The target is a DNA-binding transcriptional regulator of the HxlR family, from Acidobacteriaceae: MSKTVAMSLRLDRVLLDQIAGQWTLLVLGALCDNEGRARFNAIKRAVPGISQKTLTQCLRQLERNGLVQRRVLTQSPLGVEYSFTKLGDTLETPVAALYEWTATYSAAVRAAQARYDGKTCKK

The starting design is a 75-residue minibinder: SRKEERKLRLIAKLFKIWRGARAGLSDRELERIARRYGVSRRIFREYIRYYRELKRRGIRPYFQYIYKFVDEVFP

Predicted complex (target, then binder):
């Protein structure tokens, strides 16, 4: 009982790894467009450089996690639409916090990178 | 780039306004936030109009719309 409670308070590393990937964060951001709904190809266009295979894997994992829902559209045109679930909407706060952090501290991080690279690179 | 760095600084400031708007703060309270973080009155009014228009159209104003707004204002 007490060990089970301690495990429930620990970082869920498996879930974190599934959500925090570089492509996954960008796919989550792309789903914000057009009322939080987007067809597969619209998402792919919104995340430059993502392969069709990688996008498919990201969306399947998000669907498996209950964070997005998939709907087959048969009327016009044939295709698949993805949208946030109510559970998926809860990710906006942490994802927004990460985006805000990068916007705030990008220059400081780049300066640190340049300083490090200058110490380890001979000219 | 240097242009991208200026955009990122504005984006960071607009996140403060967006967070307040999402929490239901009044336009007067949001203007106080804009002044606190150094967002010009013109940019503040344009962003709040954009945010309210999304809501009026039934579009949830996700934080990604901050990026779209900044790209339109500073192409």
């Amino acid at each position: 009982m007490s060990k089970t409670v301690a495990m429930s308070l620990r970082l869920d590393r498996v879930l974190l790894d599934q959500i925090a990937g570089q492509w996954t964060l960008l796919v989550l951001g792309a789903l914000c467009d057009n009322e939080g709904r987007a067809r597969f190809n619209a998402i792919k266009r919104a995340v430059p450089g993502i392969s069709q295979k990688t996008l498919t894997q990201c969306l399947r994992q998000l669907e498996r996690n209950g964070l997005v829902q998939r709907r087959v559209l048969t009327q016009s045109p044939l295709g698949v639409e993805y949208s946030f679930t109510k559970l998926g909407d809860t990710l906006e706060t942490p994802v927004a916090a990460l985006y805000e952090w990068t916007a705030t501290y990008s220059a400081a991080v780049r300066a640190a990178q340049a300083r490090y690279d200058g110490k380890t690179c001979k000219k | 780039s240097r242009k991208e760095e200026r955009k990122l600084r504005l984006i960071a400031k607009l996140f403060k306004i967006w967070r307040g708007a999402r929490a239901g703060l009044s336009d007067r309270e949001l203007e106080r936030i804009a002044r606190r973080y150094g967002v010009s009155r013109r940019i503040f009014r344009e962003y709040i109009r954009y945010y309210r228009e999304l809501k009026r159209r039934g579009i949830r104003p996700y934080f990604q719309y901050i990026y779209k707004f900044v790209d339109e204002v500073f192409p």

The site centres on a helical stretch of the target, where acidic Asp89, Glu92 and Glu100 lie among Val95, Ala96, Tyr99, Ala103 and Thr104. Beside it, a loop runs from Cys32 to Gly36. The binder meets this surface with its first helix, its fourth helix and the loop leading into the fourth. All structures and binding outcomes here are computer predictions, not measurements.

Trial 1 changes Phe15 to Leu in the binder's first helix, where the ring rests against the target's Ala96, Tyr99 and Glu100. The variant is predicted to bind worse and is dropped. It cannot be placed reliably on the target, so its contacts are unknown, but leucine may be too small to cover this patch.

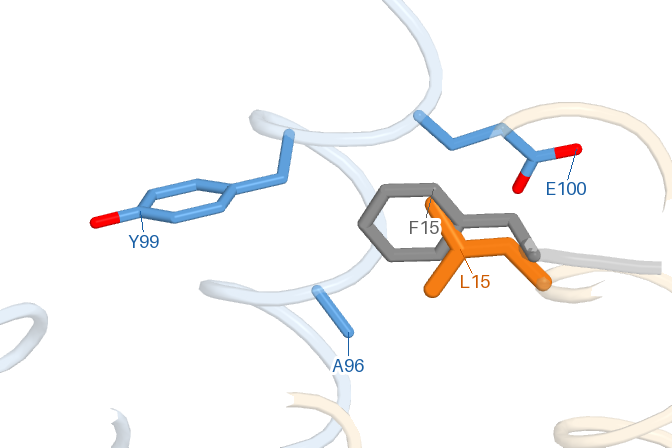
Phe15 to Leu beside target Ala96, Tyr99 and Glu100, with the old side chain gray, the new one orange and target residues blue. Here and below, any dashes link polar atoms that lie close in one sampled model; the text follows the consensus of the predictions, so the two can differ.

Trial 2 changes Ile59 to Thr, at a binder loop position touching the target's Glu35. The modelled interaction is about the same, and isoleucine stays. Threonine also reaches Glu35, suggesting that this contact does not require a fully hydrophobic side chain.

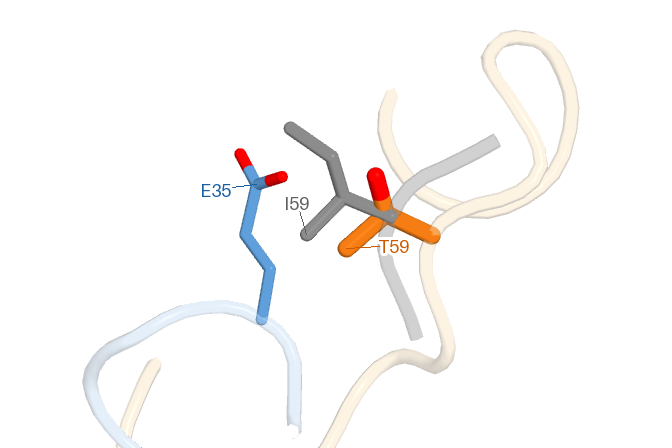
Ile59 to Thr beside target Glu35.

In trial 3 the replacement is Ile11 to Thr, where the first helix lies against the target's Ala103. Predicted binding is essentially unchanged, so the starting design stands. Threonine, branched like isoleucine, preserves the contact, which may be all this position needs.

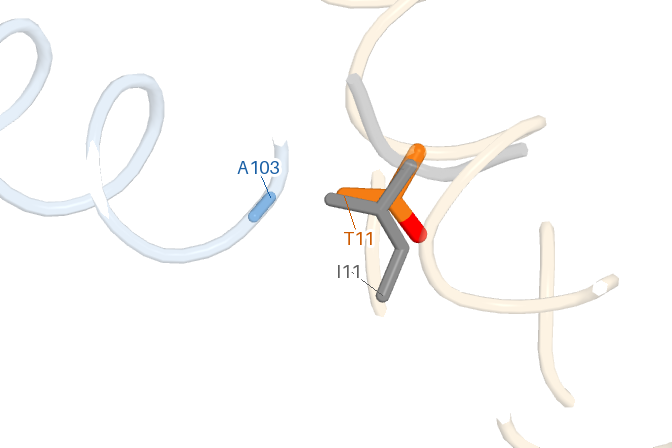
Ile11 to Thr beside target Ala103.

Trial 4 changes Arg22 to Thr, farther along that helix, where the arginine only grazes the target's Glu92. The modelled interaction holds about level, and arginine is retained. Threonine has no lasting contact with the target, while binder Tyr65 gains a hydrogen bond to the backbone of target Glu35. There was probably little to lose here.

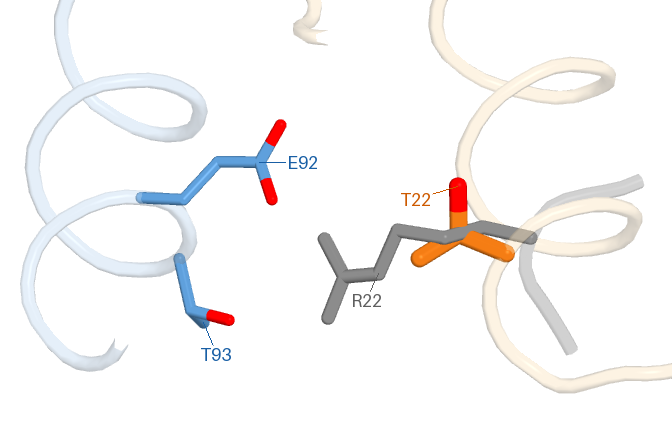
Arg22 to Thr near target Glu92 and Thr93.

Trial 5 changes Tyr62 to Phe in the binder's loop. The tyrosine sits against the target's Cys32, Gly36, Phe84 and Glu92 and hydrogen-bonds to Asp89. The variant is predicted to bind about as well and is not adopted. Phenylalanine, lacking the hydroxyl, loses that bond and touches Cys32, Glu35 and Glu92, so the ring seems to matter more than the hydroxyl.

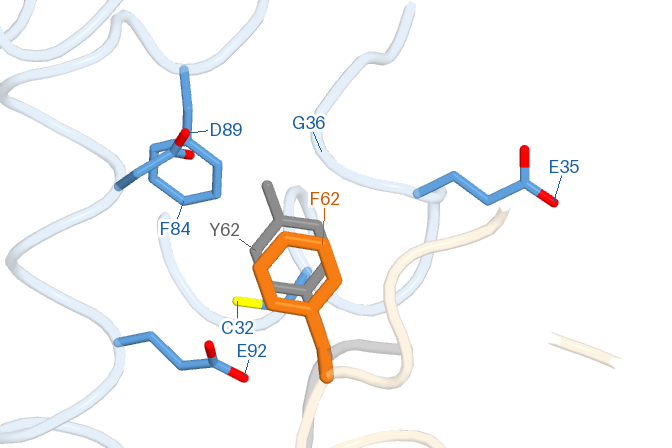
Tyr62 to Phe among target Cys32, Glu35, Gly36, Phe84, Asp89 and Glu92.

Trial 6 changes Gln64 to Met in the fourth helix, where glutamine contacts the target's Gly29 and Cys32. The modelled interaction gets stronger, making this the best design so far. Methionine lies against target Cys32, Asp33 and Tyr99. Binder Phe63 also gains contact with Cys32, and binder Tyr65 hydrogen-bonds to the backbone of target Glu35. A flexible, nonpolar side chain plausibly fits between the target's loop and Tyr99 better than an amide, which is costly to take out of water.

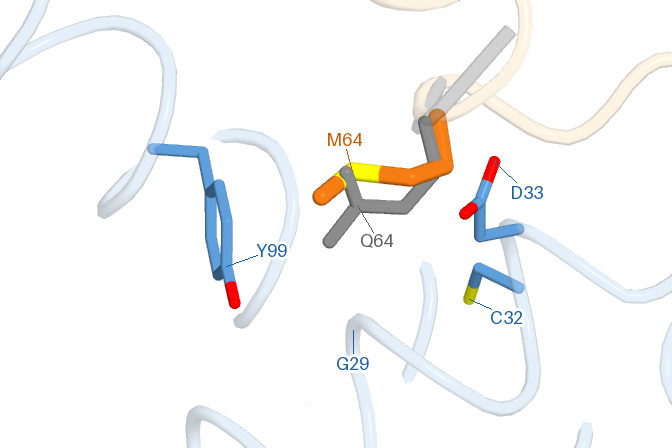
Gln64 to Met among target Gly29, Cys32, Asp33 and Tyr99.

With Met64 in place, trial 7 changes Tyr62 to Arg. The tyrosine has its earlier partners and now touches target Glu35 too. Predicted binding is worse, so tyrosine stays. Arginine forms salt bridges with target Asp89 and Glu92 and still touches Cys32, but gives up Glu35, Gly36 and Phe84. Binder Arg22 also loses a salt bridge to Glu92 that it makes in the best design so far. The new charge pairs apparently do not repay these losses.

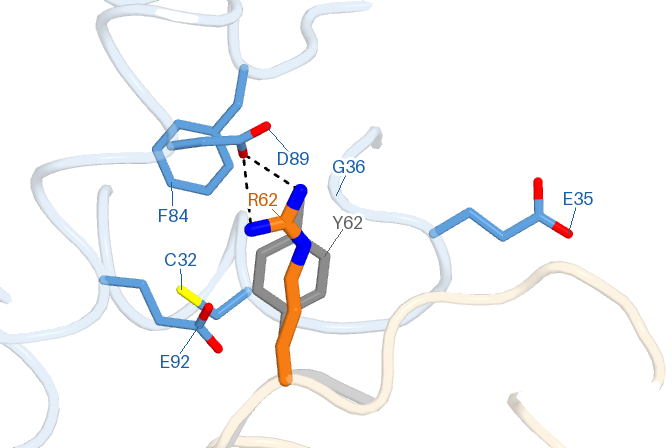
Tyr62 to Arg among target Cys32, Glu35, Gly36, Phe84, Asp89 and Glu92.

Trial 8 changes Lys68 to His in the fourth helix. The lysine lies along the target's Asp33, forming a salt bridge with its side chain and a hydrogen bond with its backbone. This variant is predicted to bind better, and His68 joins Met64 in the best design so far. Histidine touches and hydrogen-bonds to Asp33 without the salt bridge. The contacts alone do not explain the gain, though a shorter side chain may give up less freedom on binding.

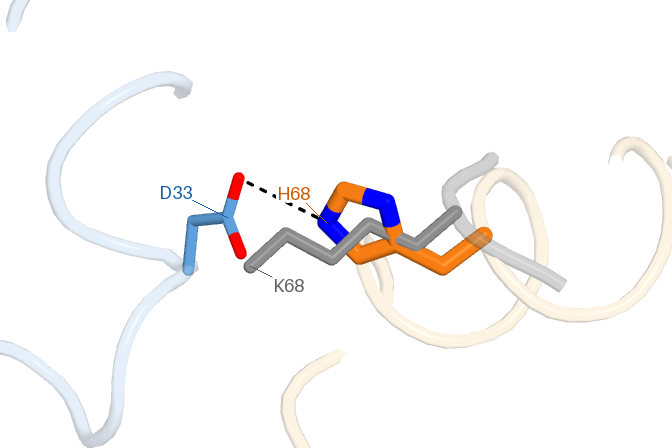
Lys68 to His beside target Asp33.

Trial 9 combines Glu5 to Gln, Arg60 to Thr and Phe63 to Ile. Glu5, in the first helix, just brushes target Ala107, while Arg60, in the loop, forms salt bridges with target Asp89 and Glu92. Phe63, in the fourth helix, nestles among target Cys32, Glu92, Val95, Ala96 and Tyr99, with a backbone hydrogen bond to Glu92. The modelled interaction gets much weaker, and the set is discarded. No dependable bound arrangement emerges. Losing the arginine's charge or the phenylalanine's ring could be responsible, but the effects cannot be separated here.

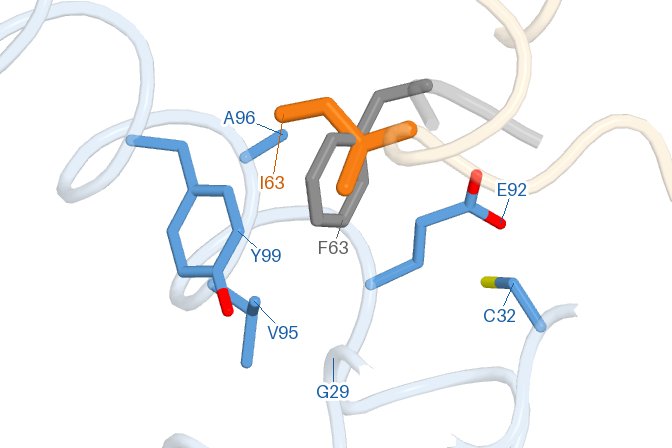
Phe63 to Ile among target Gly29, Cys32, Glu92, Val95, Ala96 and Tyr99.

Trial 10 changes Lys16 to Met, at a first-helix position that forms a salt bridge with the target's Glu100. The variant is predicted to bind far worse and is set aside. Methionine hardly reaches Glu100. Since it is similar to lysine in length, the missing positive charge is the likely cause.

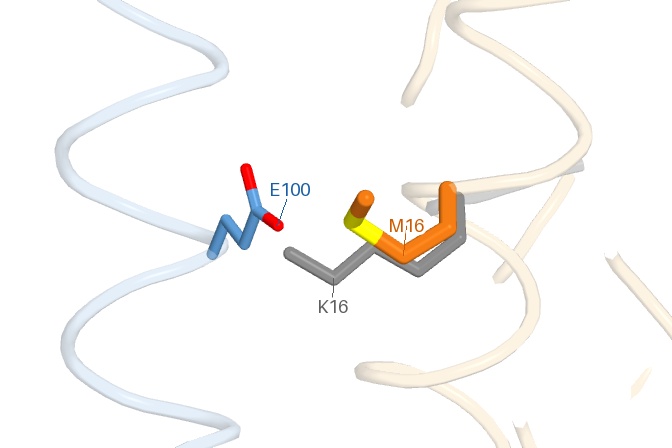
Lys16 to Met beside target Glu100.

Trial 11 brings together Phe15 to Tyr, Arg22 to His and Phe63 to Ile. Both phenylalanines count target Ala96 and Tyr99 among their partners, and Arg22 pairs with target Glu92. Predicted binding is much worse, and none of the replacements is kept. The binder's placement is too uncertain to read contacts from. Ile63 is a suspect, being shared with trial 9, but neither trial isolates it.

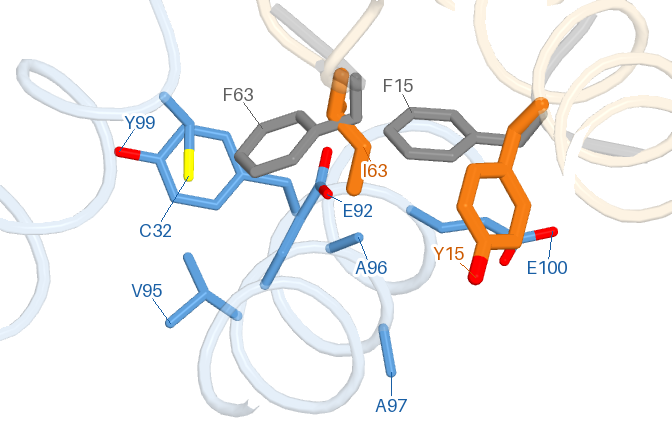
Phe63 to Ile and Phe15 to Tyr, overlaid on the earlier design's pose, with target Cys32, Glu92, Val95, Ala96, Ala97, Tyr99 and Glu100.

Trial 12 changes Lys16 to Val, again at the salt bridge to target Glu100. The modelled interaction gets weaker, and lysine remains. Valine makes only glancing contact with Glu100. As with methionine, the lost charge probably matters, although the contacts do not show why valine costs less.

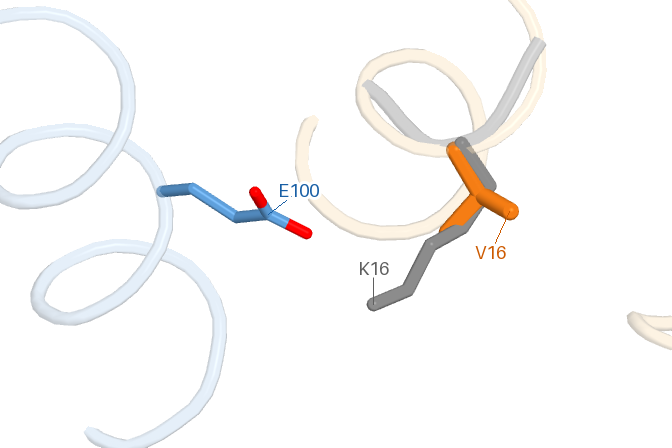
Lys16 to Val beside target Glu100.

In trial 13 the replacement is Ala12 to Ser, where the first helix meets the target's Ala103 and Thr104. This design is predicted to bind worse and is dropped. Serine touches the same residues, so the contacts offer no clear reason. Its hydroxyl may be poorly accommodated in a snug spot, and serine also favors helices less than alanine does.

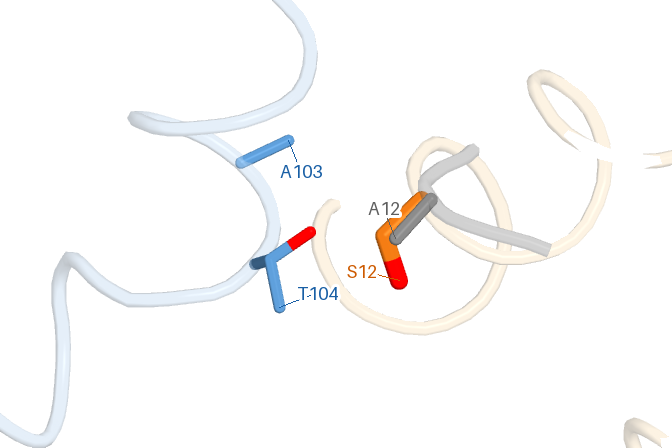
Ala12 to Ser beside target Ala103 and Thr104.

Trial 14 changes Arg60 to Val, at the loop position that pairs with the target's Asp89 and Glu92. The result is a weaker modelled interaction, so arginine stays. Valine makes no persistent contact with the target, presumably because engaging these acids from here takes both reach and positive charge.

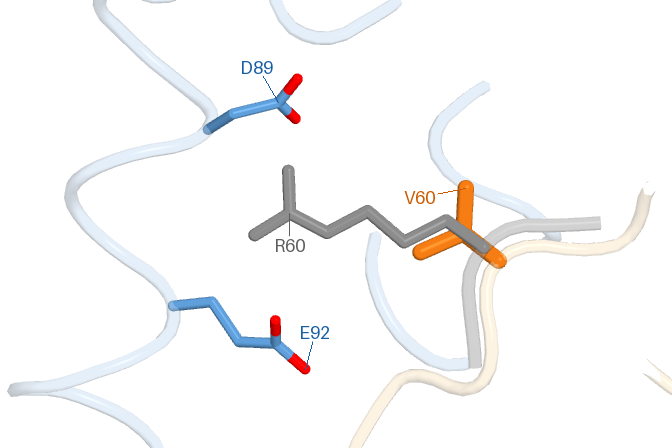
Arg60 to Val near target Asp89 and Glu92.

Trial 15 changes Ala12 to His, putting a ring where the methyl group meets target Ala103 and Thr104. The variant is predicted to bind far worse and is rejected. Histidine keeps both contacts and adds a hydrogen bond to Thr104. Its bulk likely crowds the two helices, at a cost that the new bond cannot offset.

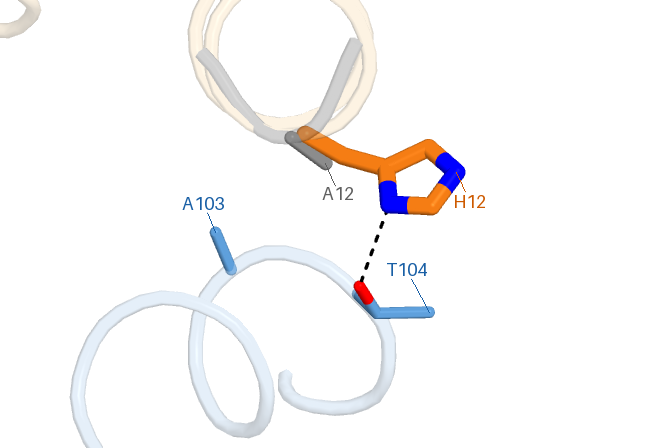
Ala12 to His beside target Ala103 and Thr104.

Trial 16 combines Ile17 to Val, Tyr62 to Trp and Phe74 to Ile. Neither Ile17, in the first helix, nor Phe74, near the binder's end, consistently touches the target. Tyr62 contacts target Cys32, Glu35, Gly36, Phe84 and Glu92 and hydrogen-bonds to Asp89. The modelled interaction gets stronger, and all three replacements enter the best design so far.

Tryptophan covers target Cys32, Asp33, Gly36, Phe84 and Glu92, without the bond to Asp89, and binder Ile11 regains contact with target Ala103. Val17 and Ile74 remain off the interface. The broader ring is a plausible source of the gain, but the other replacements could contribute by adjusting the binder's fold.

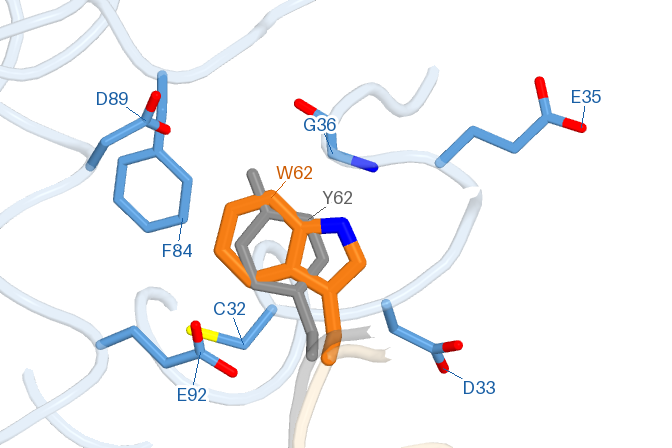
Tyr62 to Trp among target Cys32, Asp33, Glu35, Gly36, Phe84, Asp89 and Glu92.

Trial 17 changes Leu8 to Phe, Arg19 to Ile and Pro61 to Lys. In the first helix, Leu8 touches target Ala103 and Arg19 forms a salt bridge with target Glu100. Pro61, in the loop, skims target Glu92. Predicted binding is far worse, and the set is dropped. The variant has no trustworthy position on the target. Added bulk, a lost charge pair or a loosened loop could each be involved.

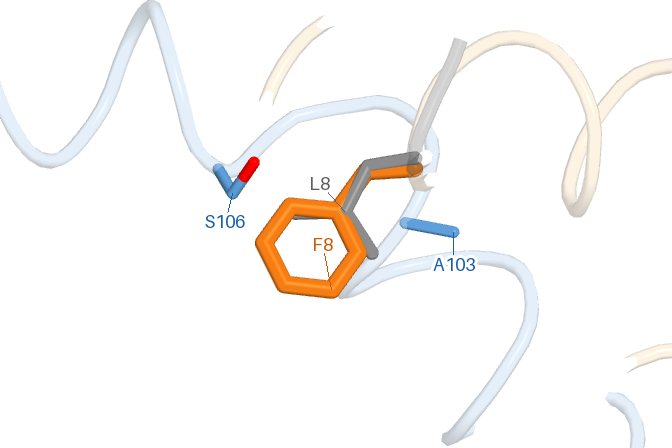
Leu8 to Phe, overlaid on the earlier design's pose, with target Ala103 and Ser106.

Trial 18 changes Trp62 to Ser, where the ring spans the target's loop, Phe84 and Glu92. The modelled interaction becomes much weaker, so tryptophan is kept. Serine contacts only target Cys32, hydrogen-bonding to its backbone, and binder Met64 picks up contact with Cys32 as well. So small a side chain probably leaves most of this surface uncovered.

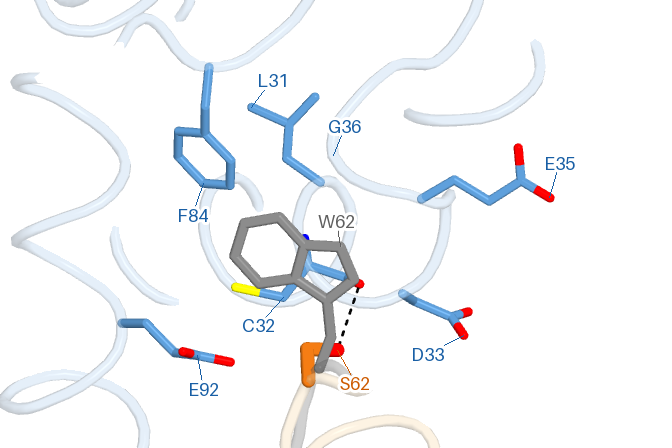
Trp62 to Ser among target Leu31, Cys32, Asp33, Glu35, Gly36, Phe84 and Glu92.

Trial 19 changes Ala12 to Asp, opposite the target's Ala103 and Thr104. The variant is predicted to bind much worse, and alanine stays. Aspartate touches and hydrogen-bonds to Thr104, but brings its negative charge close to target Glu100. Both it and binder Ile11 lose contact with Ala103, while binder Trp62 gains contact with target Glu35. Repulsion likely adds to the difficulty of fitting a larger, polar residue here.

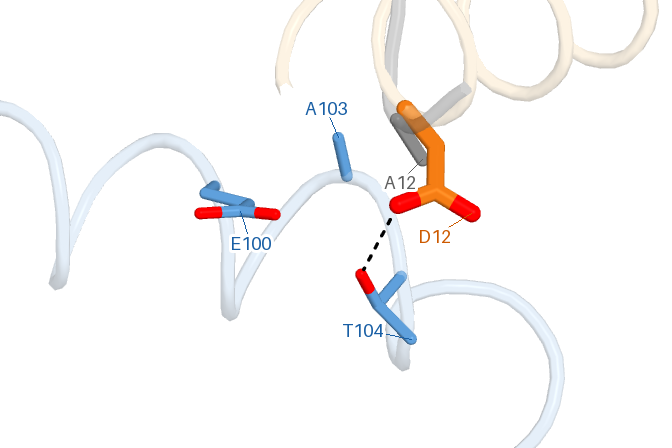
Ala12 to Asp beside target Glu100, Ala103 and Thr104.

The best design overall comes from trial 16 and carries Ile17 to Val, Tyr62 to Trp, Gln64 to Met, Lys68 to His and Phe74 to Ile. It is predicted to bind far better than the starting design, and its interface is modelled with confidence.

Its sequence is: SRKEERKLRLIAKLFKVWRGARAGLSDRELERIARRYGVSRRIFREYIRYYRELKRRGIRPWFMYIYHFVDEVIP

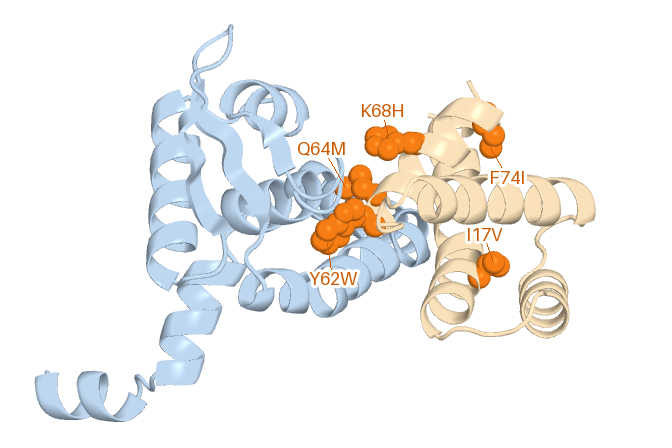
The whole final complex, with the target pale blue, the binder pale orange and side chains that differ from the start as orange spheres.

Against this target, the predictions favor an aromatic centre bordered by positive charges. Binder Phe15 and Phe63 cover the target's Ala96 and Tyr99, with Trp18 and Tyr67 alongside, though of these only Phe15 is tested alone. Binder position 62 appears to need an aromatic ring against target Cys32 and Glu92: tyrosine and phenylalanine fare alike, and tryptophan belongs to the best combination. Near target Asp33, methionine is preferred to glutamine at binder position 64, and histidine to lysine at 68.

The target's acidic helical stretch favors long basic side chains, most clearly binder Lys16 facing Glu100 and binder Arg60 facing Asp89 and Glu92. The binder's Arg19 and Arg22 add salt bridges whose value is less certain. Binder position 12 does best as a small, nonpolar alanine, whereas positions 11 and 59 tolerate threonine in the starting design. The predictions argue against shrinking the central rings, removing the charge at 16 or 60, and putting polarity, bulk or negative charge at 12, even when the replacement gains a hydrogen bond.